The target is a DUF3316 domain-containing protein from Vibrio, and the sequence used may be a single domain of it. The binding site is mostly helical and mixes charged side chains with hydrophobic ones.

Target sequence: MIKVVSIATILMIASTAATAGGYRMYSDTKVVNGDSAISKEAAYAQGRDIISDIDSMSSQELTRHLSLGLWHPEVTRSLEIKDSTVTLTEKMGADGQITYQPVVHVDYNYRAFDRD

The binder is a nanobody (VHH) that starts as: EVQLVESGGGVVQPGGSLRLSCAASGFTFSSYFMSWVRQAPGKGPEWVSSITRKGALTLYADSVKGRFTISRDNSKNTLYLQMNSLRPEDTALYYCARDNGNGRNGGGLDGLDHSSQGTLVTVSS

Predicted starting complex, target first:
Amino acid sequence: MIKVVSIATILMIASTAATAGGYRMYSDTKVVNGDSAISKEAAYAQGRDIISDIDSMSSQELTRHLSLGLWHPEVTRSLEIKDSTVTLTEKMGADGQITYQPVVHVDYNYRAFDRD
Amino acid sequence: EVQLVESGGGVVQPGGSLRLSCAASGFTFSSYFMSWVRQAPGKGPEWVSSITRKGALTLYADSVKGRFTISRDNSKNTLYLQMNSLRPEDTALYYCARDNGNGRNGGGLDGLDHSSQGTLVTVSS
């Protein structure tokens, strides 16, 4: 019994209309460090405030405060937060004091027109 | 009426510290980003720092990063700038501004819609 795998042939004609391009989806992550705290509770509270500030931002505010670069208005409007998570970095200083630094990972998408 | 009144300027030696305050009234302080701007003698205005509505995120000009700390107390409607390790080139008129968040490139002047009159900081021997 011979099993035949059919390969769909896609005829791709290189059209000059394809040079008009289209928006491409880009994803990236911005890391936002908070200040070290002496308790996990305070560190996570700071992380929640960071996320709350980010969630209240318009797309223009996001590009400004996350330092995402120069933006065309269409790119800025497409900005979307995918996920925001908080982790803690635990550090012990020379005096034996343990501190916790909140680290917020902000995952975001945007669409930009291909200019190549 | 939006009012911003700053204080805390003065003369200080290089390496010294100053803390500026900016009292806000006439608007819902906690609903706005806030910024500090300075203008050195003979120069145009230079954005120094910005802070988000809850104060959780801050931005600094490269020239002050690591030395200046912006903060706010929304319960007191007050904005602060702690300036440490001051240098002669920090000499300027410092003023606070209400920021509607429309500035470009992670900071700047074009989102600022109201400002205080300014307080002079002089850093000299």
């Amino acid at each position: 019994m011979i099993k035949v795998v059919s390969i769909a042939t896609i005829l791709m004609i290189a059209s000059t209309a394809a040079t008009a391009g289209g928006y491409r989806m880009y994803s990236d992550t911005k890391v936002v460090n908070g200040d070290s705290a002496i308790s996990k509770e305070a560190a996570y509270a700071q992380g929640r405030d960071i996320i709350s500030d980010i969630d209240s931002m318009s797309s223009q505010e996001l590009t400004r405060h996350l330092s995402l670069g120069l933006w065309h208005p269409e790119v800025t409007r497409s900005l979307e937060i995918k996920d925001s998570t908080v982790t803690l970095t635990e550090k012990m200083g020379a005096d034996g004091q343990i501190t916790y630094q909140p680290v917020v990972h902000v995952d975001y998408n945007y669409r930009a027109f291909d200019r190549d | 009426e939006v009012q911003l009144v700053e204080s805390g300027g003065g003369v200080v030696q290089p390496g010294g510290s100053l803390r500026l305050s900016c009292a806000a009234s006439g608007f819902t302080f906690s609903s706005y980003f806030m910024s500090w701007v300075r203008q050195a003698p003979g120069k145009g205005p230079e954005w120094v720092s910005s802070i988000t509505r809850k104060g959780a995120l801050t931005l600094y000009a490269d020239s002050v990063k690591g030395r200046f700390t912006i903060s706010r107390d929304n319960s007191k409607n007050t904005l602060y700038l702690q300036m440490n390790s001051l240098r002669p080139e920090d000499t300027a008129l410092y003023y606070c501004a209400r920021d509607n968040g429309n500035g470009r490139n992670g900071g700047g002047l074009d989102g600022l819609d109201h400002s205080s009159q300014g307080t002079l900081v002089t850093v000299s021997s």

All structures and changes in binding described here are computed predictions rather than laboratory measurements. Numbering runs sequentially along each chain, without an antibody scheme.

At the outset, the binder's T52, R53, K54 and A56 meet the target around D53, while its F33, S50, L59 and D99 gather around target R64 and H65. Each variant is made from, and compared with, the best design so far, called the working design.

## Variant 1: F33I

With F33I, predicted binding is greatly improved. The phenylalanine lies against target M57, E61 and H65, whereas isoleucine keeps only E61 and H65. Binder L57 also loses contact with target I54. The smaller, branched side chain may fit this surface more easily, though the lost contacts do not themselves explain the gain. This variant becomes the working design.

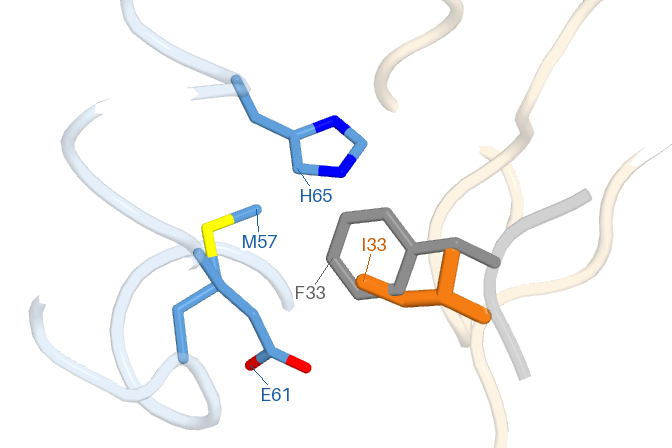
F33I beside target M57, E61 and H65, with the old side chain in gray, the new in orange and target residues in blue. Here and below, any dashes link polar atoms that lie close in one sampled model; the description keeps to bonds found in a majority of the models.

## Variant 2: I33F/N105G

I33F/N105G scores far below the working design. The restored ring regains target M57, and the backbones of binder G105 and G107 form hydrogen bonds to target H65 and R64, respectively. Binder S50 loses its hydrogen bond to R64. Given variant 1, phenylalanine is the likelier cause, and neither replacement is kept.

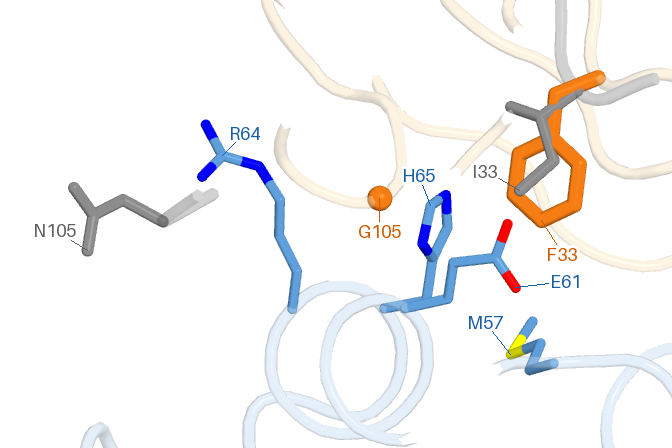
I33F/N105G with target M57, E61, R64 and H65.

## Variant 3: G101Y

Predicted affinity decreases with G101Y. Glycine, in the binder's third variable loop, only grazes target S58, Q60 and E61, while tyrosine rests against Q60, E61 and R64. A bulky ring may be poorly suited to this polar patch despite the added contact, and G101 stays.

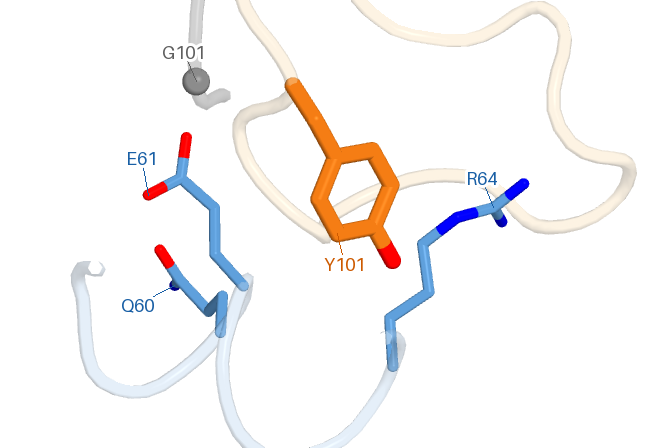
G101Y with target Q60, E61 and R64.

## Variant 4: T52S/K54R

T52S/K54R leaves predicted binding essentially unchanged. Serine preserves threonine's hydrogen bond to target D53 but, lacking the methyl group, gives up M57 and H65. Arginine keeps lysine's contacts and adds a salt bridge to target D49, and binder L57 now reaches M57. Gains and losses may cancel, and the pair is not carried forward.

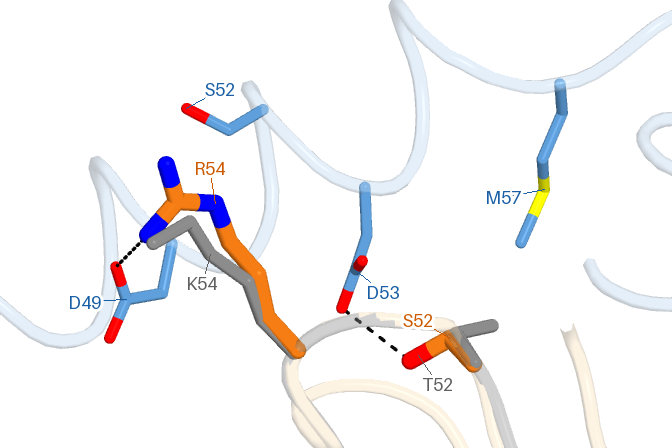
T52S/K54R with target D49, S52, D53 and M57, the old binder laid onto the new pose.

## Variant 5: T52R/N102L

The pair T52R/N102L ranks far worse and is dropped. In the working design, T52 sits against target D53, M57 and H65, while N102 only brushes Q60. The variant cannot be placed reliably, so its contacts are unknown. Arginine may be too long for the space threonine occupies, but the two replacements are not tested separately.

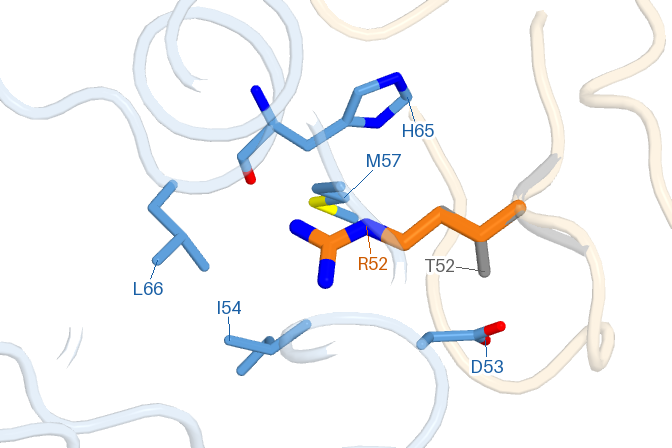
T52R laid onto the earlier design's pose, with target D53, I54, M57, H65 and L66.

## Variant 6: S50T

S50T reduces predicted binding. Serine forms a hydrogen bond to target R64, whereas threonine makes only glancing contact with R64 and H65. The binder shifts, and its N105 gains hydrogen bonds to target T63 and the backbone of L70. The added methyl group plausibly disturbs a close fit, and serine is retained.

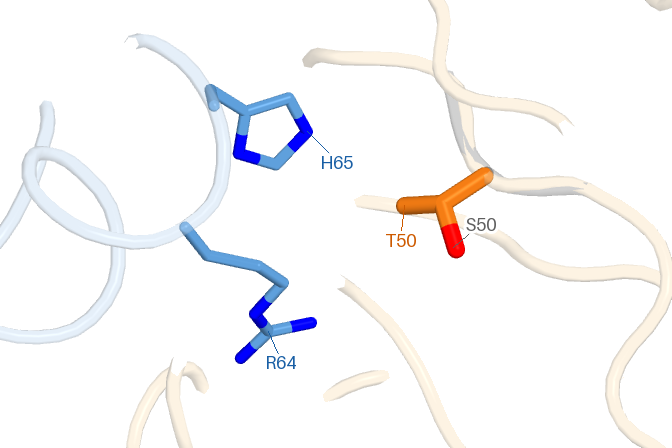
S50T with target R64 and H65, the old binder laid onto the new pose.

## Variant 7: N105G

On its own, N105G scores about level with the working design and is not adopted. Asparagine scarcely reaches target R64, and glycine has no consistent partner, so little is lost. This supports the inference that phenylalanine drives the decline in variant 2.

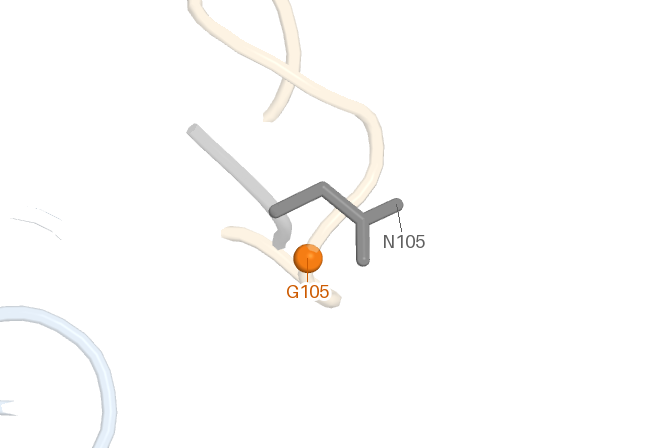
N105G, with no target residue close enough to be drawn.

## Variant 8: G101E

G101E sharply decreases predicted affinity. Where glycine made only light contact, the new residue forms a backbone hydrogen bond to target S58 but brings its carboxylate against target E61. Repulsion between the two acids is a likely cost. The binder also loses hydrogen bonds from S50 to target R64 and from the R53 backbone to target D53, along with T52's contact with H65. Glycine remains.

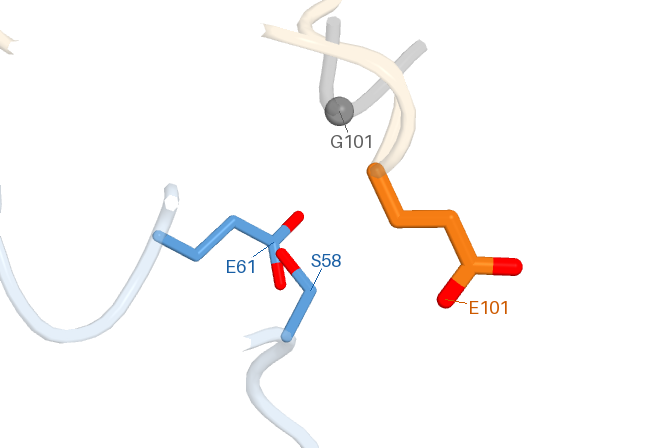
G101E with target S58 and E61.

## Variant 9: A56L

Predicted binding is greatly reduced by A56L. Alanine lies against target D49 and I50 while its backbone bonds to D53. No dependable pose emerges with leucine, so crowding of this close approach to the helix is only a possible explanation. The working design keeps alanine.

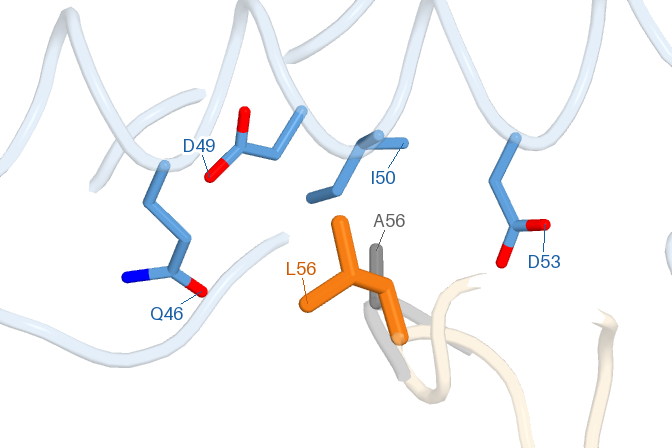
A56L with target Q46, D49, I50 and D53.

## Variant 10: G55I/G106F

G55I/G106F scores far below the working design and is set aside. The two glycines only skim target D53 and R64, respectively, and the variant's placement is too uncertain to assign contacts. Either large side chain could crowd the interface or disfavor a loop shape that glycine allows.

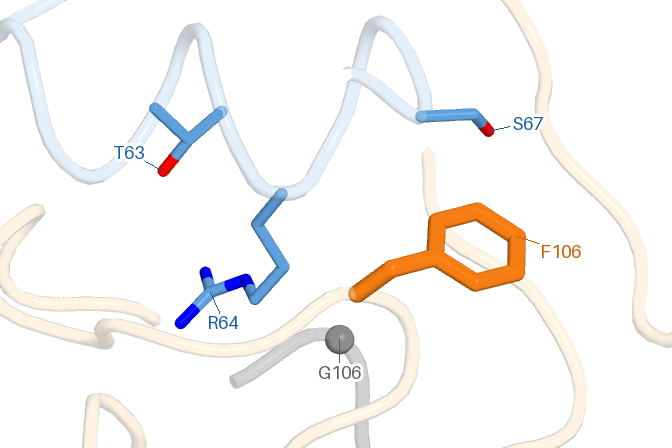
G106F with target T63, R64 and S67.

## Variant 11: G106N

With G106N, predicted binding is about the same. Asparagine, like glycine, stays at the fringe of target R64. Binder S50 loses its hydrogen bond to R64 at no evident cost, which suggests that this loss alone does not explain the declines in other variants. The replacement is not kept.

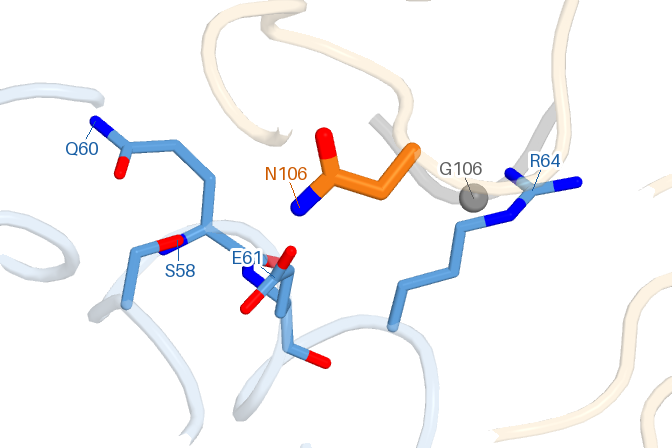
G106N with target S58, Q60, E61 and R64, the old binder laid onto the new pose.

## Variant 12: T52S/G107S

Predicted affinity increases with T52S/G107S. Serine at binder position 52 again holds the hydrogen bond to target D53 while releasing M57 and H65. Position 107 has no persistent target contact before or after. These contacts do not explain the gain, and neither replacement is tested alone. Both enter the working design.

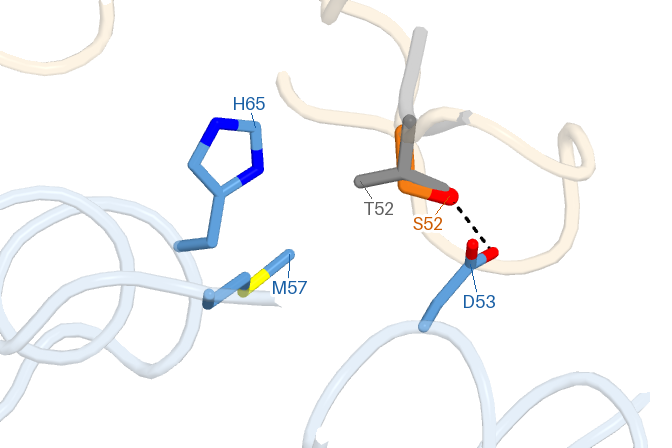
T52S with target D53, M57 and H65.

## Variant 13: G101P

G101P ranks worse than the new working design. Glycine now has a backbone hydrogen bond to target S58, which proline keeps while adding contact with E61. Binder I33, D99 and N100 gain contacts, but S50 and L59 lose theirs with target R64, and the R53 backbone releases target D53. Proline's rigid ring may reshape the loop at its neighbors' expense, and glycine is retained.

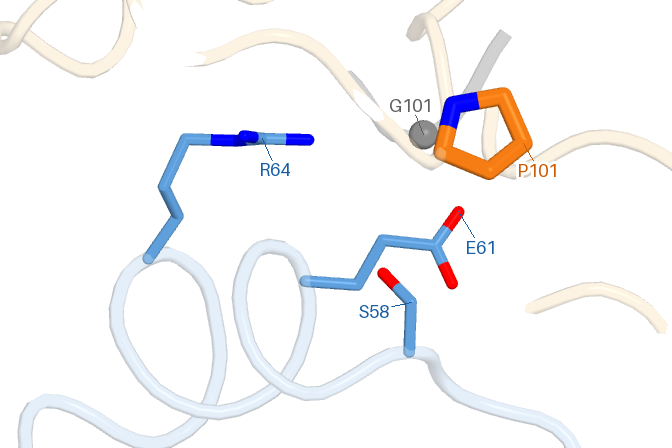
G101P with target S58, E61 and R64.

## Variant 14: S50K/K54Y

S50K/K54Y greatly reduces predicted binding and is discarded. It removes both the serine that bonds to target R64 and the lysine that now forms a salt bridge with target D49. The new pose is unreliable. A positive charge near R64, the loss of one near D49, or added bulk could each contribute.

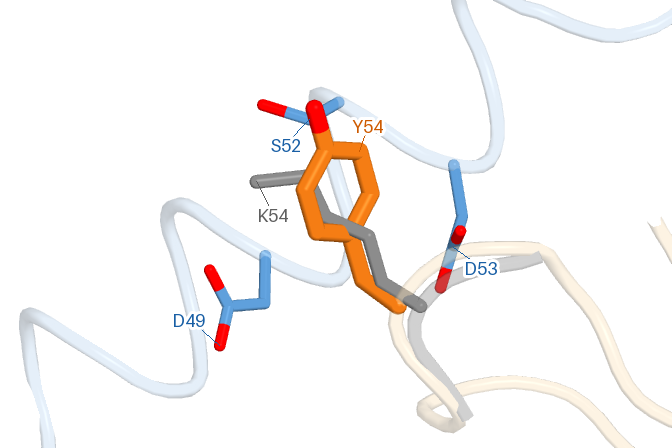
K54Y with target D49, S52 and D53.

## Variant 15: A56Y

A56Y scores below the working design. Tyrosine preserves alanine's contacts with target D49, I50 and D53 and also reaches Q46. Across the interface, however, binder I33 loses target H65 and S50 loses its bond to R64. As with leucine, extra bulk here seems hard to accommodate, and alanine stays.

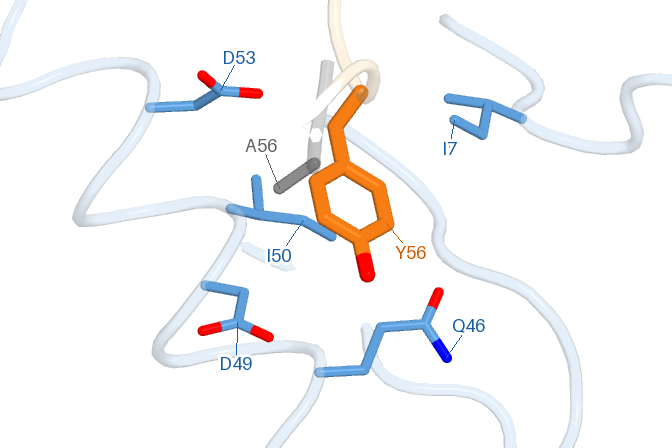
A56Y with target I7, Q46, D49, I50 and D53.

## The resulting design

The best design is variant 12, which carries F33I/T52S/G107S. It ranks far better than the starting nanobody, and its interface is predicted with confidence.

Final sequence: EVQLVESGGGVVQPGGSLRLSCAASGFTFSSYIMSWVRQAPGKGPEWVSSISRKGALTLYADSVKGRFTISRDNSKNTLYLQMNSLRPEDTALYYCARDNGNGRNGSGLDGLDHSSQGTLVTVSS

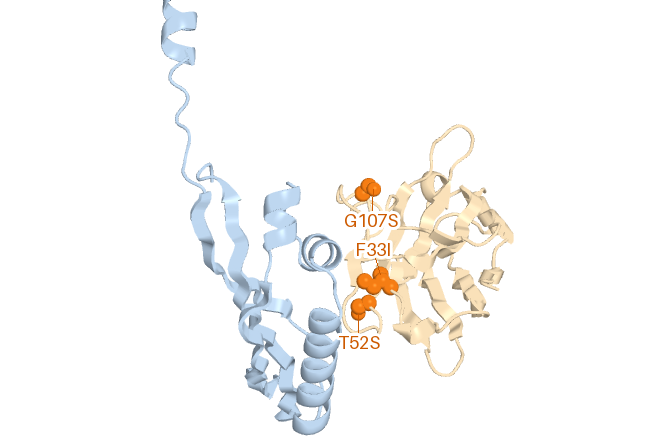
The whole final complex, with the target in pale blue, the binder in pale orange and the side chains that differ from the start as orange spheres.

The predictions favor a binder that surrounds target D53 with hydrogen bonds, from a small hydroxyl side chain at position 52 and from the backbones of R53, K54 and A56. Positive side chains meet the flanking acids, with binder R53 pairing with target E61 and K54 with D49. Nearby, isoleucine is preferred to phenylalanine at position 33 against target E61 and H65, binder L59 covers R64 and H65, and serine is preferred to threonine at position 50.

Added contact is no guarantee of better predicted binding on this surface. The predictions favor keeping alanine at binder position 56 and glycine at 101, and avoiding larger side chains at either, especially leucine at 56 or an acid at 101, beside target E61.